The target was a bacterial peptide deformylase, the enzyme that removes the formyl group from the N-terminal methionine of newly made proteins. Its site combined a pocket lined by helix and strand residues with exposed backbone groups, acidic side chains and neighbouring hydrophobic patches.

Target sequence: MFDLITYPNDILKQKTKDVKKVDKDIRKIVNEMKKIMKRNNGVGLAANQIGLDISIFIAESGNKILTFINPKILKFEGEKVLLEEGCLSLPNIWGKIKRYPKVEVEYLDLFGKKKKIKAQGFLAQIIQHEIDHLNGILFAEKAEKLYKIEEIDKQEALNK

Starting minibinder, 92 residues: MSKLFLIFQFFNMALESNDEEIIIKGMQQMLGVDEEEIKREIERLRSKGLDNEEIAFEFAKRELEKFPTSKEFEAFEKRFEEGLEEVKKRKQ

Predicted structure:
């Protein structure tokens, strides 16, 4: 059984390995990832966040969950915008990070079929966040400003 | 990536723009529902006297109510309601 891994853990800092063959074992792993993401109220999850050193992430897009195997951003479009993010593996931290508003990404689906999409809005943000995970990069390393839940509580008390 | 902060991002964008189109696009991205369905719900809420900010608040609140209670959720919910109160003060 897989479960969410939280910082500190070395696997979160490791670049993942490409999936060589998309088979039923990969599809079983993705089903477990979906359960873990839903249980933790996530909109994206990378396989190394559950202890698997493989290049897979999942992301919500509307009412569906898309699966990205061996993803590669082909193109970044637009000027970076400052957005808010939190990470399931960093449960007490959130922050502000610059992301591109549009990305073109190439990947394999659950049947090993090559796909290419242009993503924008929340999906573009999620894709960049999750691909960073697959490269061993936590959003906190790139954020311009970080907050701890503890600091938020103290800040609010002072302002009242 | 946590859903909680995406909801907050949606609400902040809607409040700062005061733009129905931002609300429609944000809800499409979060829920995947048809644009016409979102427009119908916006019209329903407007018929009850809600403005753009109150409509955005209602949508964000519905998404937040799906979360189990936690320390992060409570801190976020407070920021969210304070943001709405600030916007309402600016309109008076």
């Amino acid at each position: 059984m897989f479960d969410l891994i939280t910082y500190p853990n070395d696997i979160l800092k490791q670049k993942t390995k490409d999936v060589k063959k998309v088979d039923k074992d990969i599809r079983k792993i993705v089903n477990e990832m979906k359960k873990i993401m839903k249980r933790n109220n996530g909109v994206g999850l990378a396989a190394n966040q559950i202890g698997l050193d493989i290049s897979i992430f999942i992301a919500e897009s509307g009412n569906k969950i898309l699966t990205f195997i061996n993803p590669k951003i082909l193109k970044f479009e637009g000027e970076k915008v400052l957005l808010e993010e939190g990470c399931l593996s960093l449960p007490n931290i959130w922050g502000k990070i610059k992301r591109y508003p549009k990305v073109e990404v190439e990947y394999l689906d659950l049947f090993g079929k090559k796909k290419k999409i242009k993503a924008q809005g929340f999906l573009a943000q999620i894709i960049q966040h999750e691909i960073d995970h697959l490269n061993g990069i936590l959003f906190a390393e790139k954020a311009e400003k970080l907050y701890k839940i503890e600091e938020i509580d103290k800040q609010e008390a002072l302002n009242k | 990536m946590s859903k909680l902060f995406l909801i907050f991002q949606f609400f902040n964008m809607a409040l700062e723009s005061n733009d129905e189109e931002i609300i429609i696009k944000g809800m499409q991205q979060m829920l995947g529902v048809d644009e016409e369905e979102i427009k119908r719900e916006i019209e329903r809420l407007r018929s009850k006297g809600l403005d753009n900010e109150e409509i955005a608040f209602e949508f964000a609140k519905r998404e937040l109510e799906k979360f189990p209670t936690s320390k992060e959720f409570e801190a976020f919910e407070k920021r969210f309601e304070e943001g709405l109160e600030e916007v309402k003060k600016r309109k008076q």

All structures and outcomes described here came from computation rather than experiment. At the outset, the binder's Met1 lay against target Val43, Glu85, Gln125, Ile126 and His129. Each candidate was built from and compared with the reference, meaning the best design up to that point.

The first candidate carried E72L, at a glutamate in binder helix 5 that rested on target Ile149. Its predicted grip was about the same, and the reference was kept. Leucine also rested on Ile149, suggesting that the contact needed only the hydrocarbon portion both side chains offer.

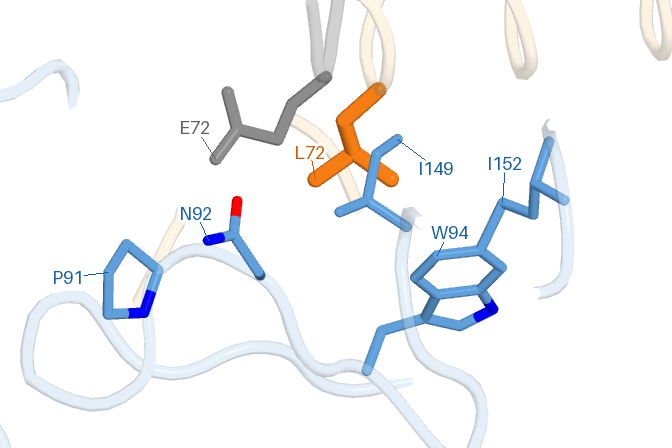
E72L near target Trp94 and Ile149, with the old side chain gray, the new one orange and target residues blue. Throughout, dashed lines are the polar contacts of just the one model drawn; the text goes by what most predictions agree on, which may be fewer bonds.

S2K and F5N came together. Binder Ser2 shared a backbone hydrogen bond with target Gly86, while Phe5, in helix 1, touched target Glu85, Gly86 and Trp94. This sequence was predicted to bind more tightly and became the reference. Lys2 kept the bond and reached target Cys87 and Leu88, and Asn5 hydrogen-bonded to target Glu84 and the Gly86 backbone. Either replacement, or both, could have supplied the gain.

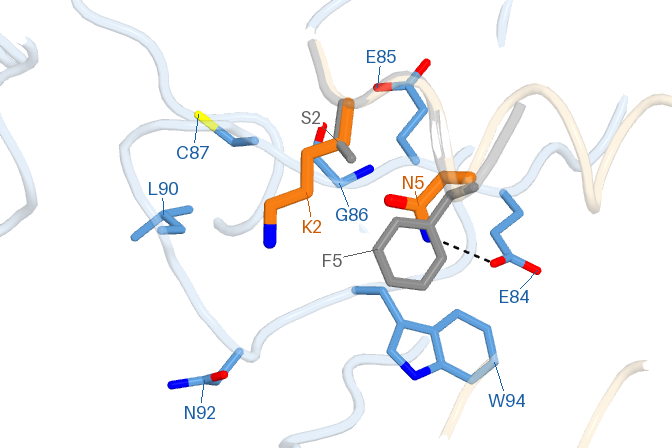
S2K and F5N beside target Glu84, Gly86, Cys87 and Trp94.

K3E altered a helix 1 lysine touching target Asn41 and Val43, and G32P a loop glycine grazing target Gly62 and Asn63. Modelled engagement waned, so both were dropped. Glu3 retained the lysine's contacts and Pro32 met Asn63, but binder Gln29 lost its backbone bond to Gly62. A negative charge near target Glu60, or a loop constrained by proline, may have been responsible.

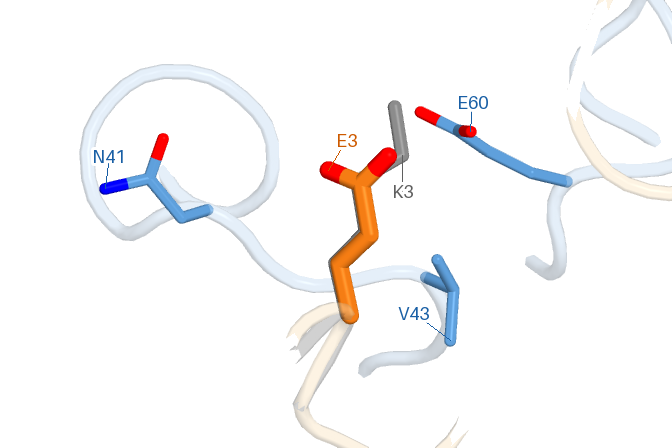
K3E with target Asn41, Val43 and Glu60.

A75V replaced a helix 5 alanine lying against target Ile149. It was predicted to make the binder more potent at binding and was carried forward. Valine touched target Trp94 as well as Ile149, so its branched side chain probably filled this hydrophobic patch more completely.

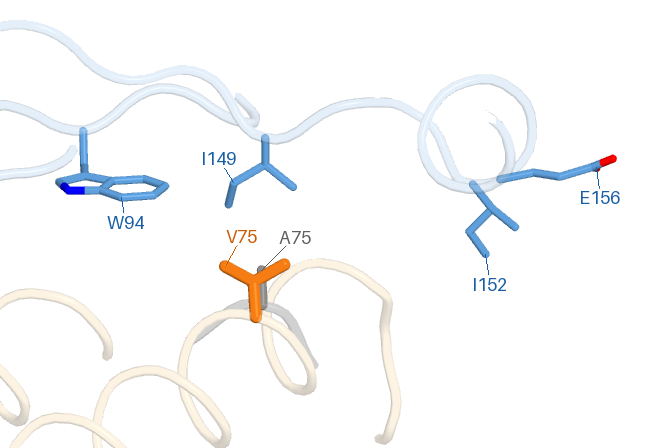
A75V near target Trp94, Ile149 and Ile152.

The binder was next altered by N5Y, at the asparagine bonded to target Glu84. Its computed grip loosened, and Asn5 stayed. Tyrosine spread across target Glu84, Glu85, Gly86 and Trp94 but lacked the hydrogen bond. Much like the original phenylalanine, it offered a ring where a small polar group apparently fitted better.

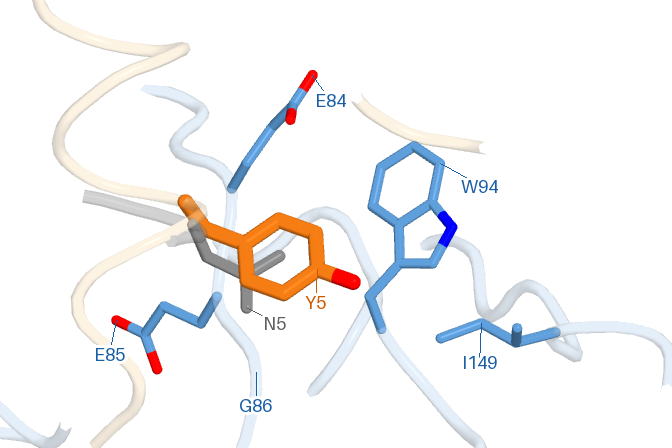
N5Y with target Glu84, Glu85, Gly86 and Trp94.

K71I changed a helix 5 lysine that only brushed target Ile149 and Glu150. The sequence was predicted to bind more loosely and was set aside. Isoleucine scarcely reached Ile149, probably leaving its hydrophobic surface exposed. Elsewhere, binder Glu72 gained hydrogen bonds while Asn5 lost its bond to target Glu84, so the contacts gave no clear explanation.

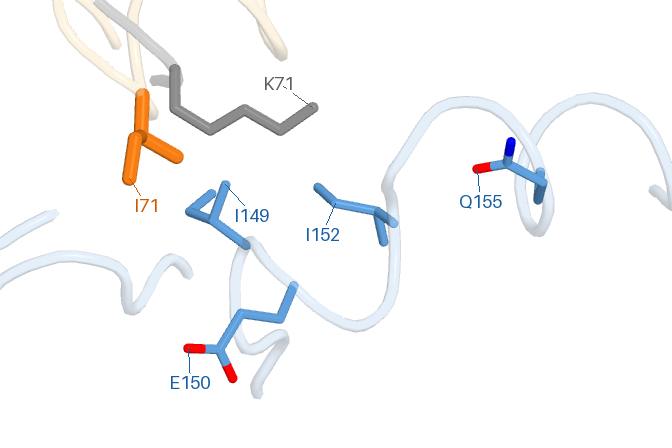
K71I near target Ile149 and Glu150.

L6V shortened a helix 1 leucine lying across target Val43 and Phe122, while G32K replaced the glycine beside target Gly62 and Asn63. Predicted engagement weakened, and neither was retained. Val6 no longer reached Val43, and Lys32 touched Asn63 but sat near target Lys38. Lost packing and charge repulsion were both plausible causes.

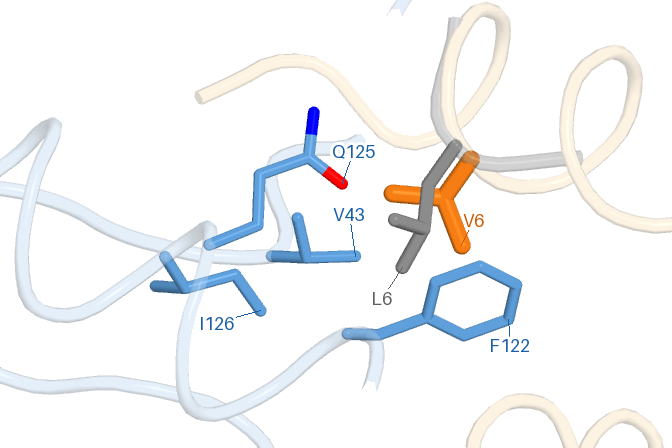
L6V with target Val43, Phe122 and Ile126.

K2R was paired with Q9S. Binder Lys2 lay along target Gly86, Cys87 and Leu88, while Gln9, in helix 1, touched target Leu83 and bonded to the Glu84 backbone. The pair was predicted to make binding far weaker and was discarded. Arg2 added a bond to the Cys87 backbone, whereas Ser9 kept its bond but lost Leu83. Serine may have been too short, although its effect was not isolated.

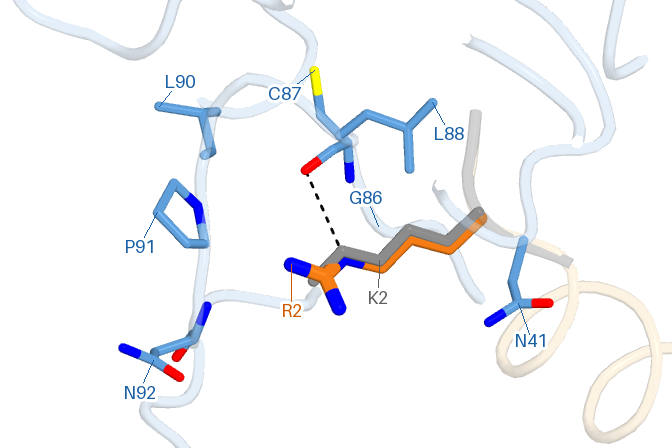
K2R beside target Gly86, Cys87 and Leu88.

R79V replaced a helix 5 arginine that formed a salt bridge with target Glu84 and leaned on target Trp94. The modelled grip slackened, so arginine remained. Valine touched target Ile152 and Asp153 instead, which apparently did not compensate for losing both original partners.

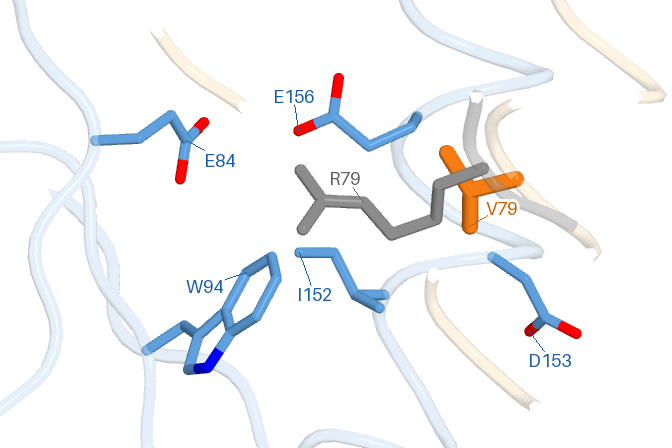
R79V with target Glu84, Trp94, Ile152 and Asp153.

R79H exchanged the same arginine, with its Glu84 and Trp94 contacts, for histidine. This sequence was expected to bind more loosely and was not adopted. Histidine found no stable partner on the target. Shorter and mostly uncharged, it probably lacked both the reach and the charge for the salt bridge.

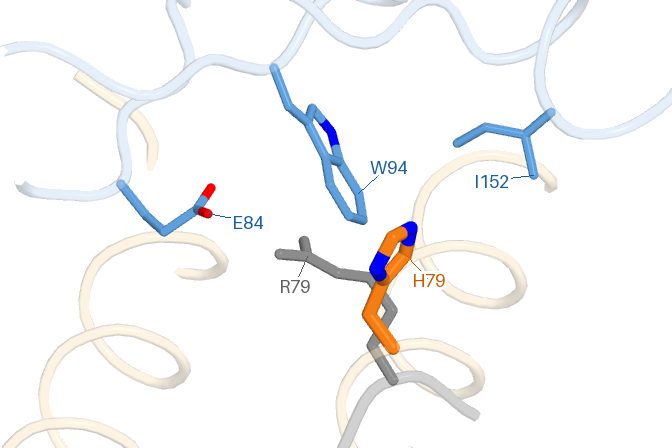
R79H near target Glu84, Trp94 and Ile152.

Q29S and R79N changed that arginine along with a helix 2 glutamine, which bonded to the backbones of target Gly62 and Phe122. Computed engagement fell sharply, and the reference stood. Ser29 still touched Phe122 but lost the hydrogen bond to it, while Asn79 had no salt bridge and merely grazed target Trp94. Weakening separate anchors at once may explain the size of the drop.

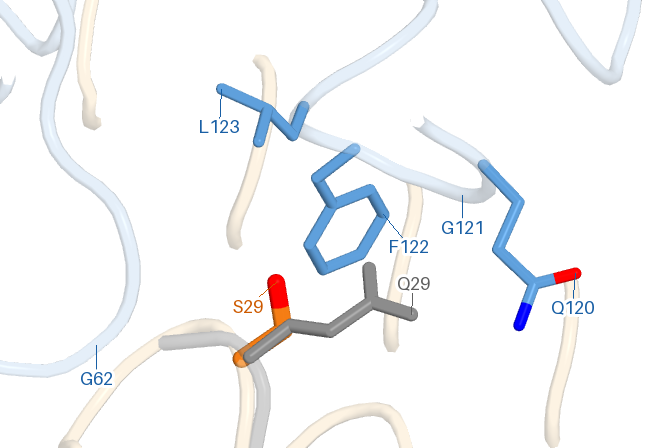
Q29S with target Gly62, Gly121 and Phe122.

Q9N removed a methylene from the glutamine contacting target Leu83 and the Glu84 backbone. The replacement was predicted to strengthen binding and entered the reference. Asn9 preserved both contacts and added a hydrogen bond to target Gln125, while binder Met13 met target Phe122. Asparagine seemed long enough to keep the packing that serine had lost, with its amide better placed than glutamine's.

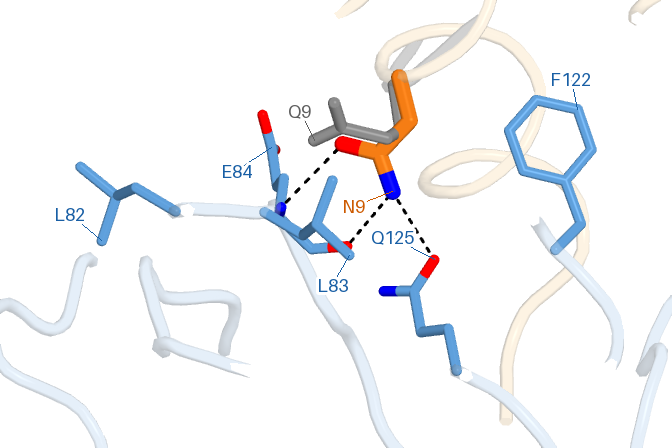
Q9N beside target Leu83, Glu84 and Gln125.

L31T altered a helix 2 leucine that skimmed target Gly62 and Asn63, and F67L a loop phenylalanine resting on target Asn41. The predicted grip tightened, and both were carried forward. Their own contacts were unchanged, but binder Pro68 now touched Asn41, and Lys3 regained a salt bridge to target Glu60 seen in the starting design. The benefit may have been indirect and could not be assigned to either replacement.

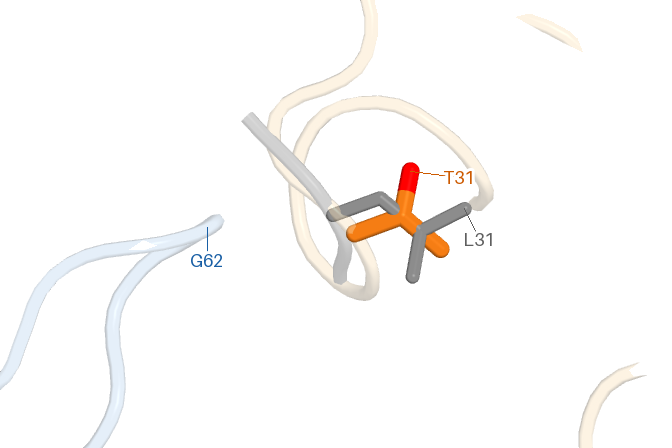
L31T near target Gly62.

P68L and F76Q replaced that loop proline on Asn41 and a helix 5 phenylalanine lying against target Trp94. The sequence was modelled as binding less tightly and was rejected. Neither new residue held a lasting target contact, suggesting that the lost packing outweighed hydrogen bonds gained elsewhere.

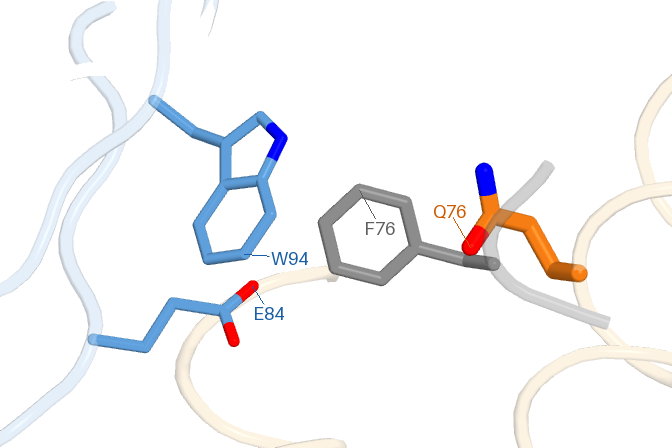
F76Q with target Glu84 and Trp94.

P68V, again at the proline touching Asn41, was combined with K78E, at a helix 5 lysine with no consistent target partner. Predicted engagement declined, and neither was kept. Neither new side chain settled on the target, and binder Arg79 lost its salt bridge to target Glu84. Removing proline may have loosened the loop, or Glu78 may have diverted the neighbouring arginine.

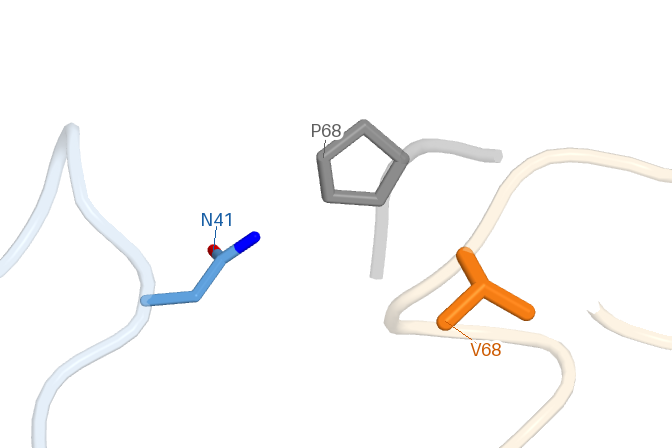
P68V near target Asn41.

The best design combined S2K, F5N, Q9N, L31T, F67L and A75V. It was predicted to bind far better than the starting design, with a confidently modelled interface.

Final sequence: MKKLNLIFNFFNMALESNDEEIIIKGMQQMTGVDEEEIKREIERLRSKGLDNEEIAFEFAKRELEKLPTSKEFEVFEKRFEEGLEEVKKRKQ

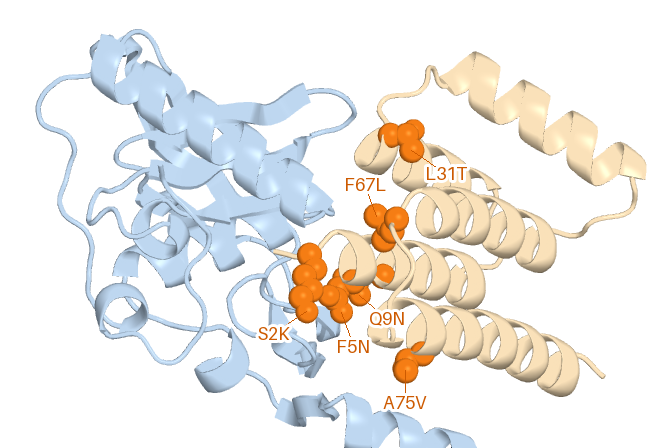
The final complex, with the target pale blue, the binder pale orange and side chains that differ from the start as orange spheres.

Overall, the predictions favored a binder with Met1 seated in the pocket and its opening residues bonded, backbone to backbone, to target Asn41, Val43, Gly44 and Gly86. Lysines suited binder positions 2 and 3, one reaching target Leu88 and the other pairing with target Glu60. Small amides suited positions 5 and 9, along the target strand carrying Glu84. Binder Leu6, Phe10, Met13 and Met30 supplied hydrophobic cover for target Phe122, with Gln29 bonding to its backbone. On helix 5, the models preferred nonpolar Val75 and Phe76 against target Trp94, and the long, positive Arg79 opposite Glu84.

The predictions disfavored tyrosine at binder position 5, isoleucine at 71 and every replacement tried for Arg79. With less certainty, because these changes came in pairs, they also argued against serine at 9 or 29, a shorter side chain at 6, glutamate at 3 or 78, and the loss of Gly32, Pro68 or Phe76.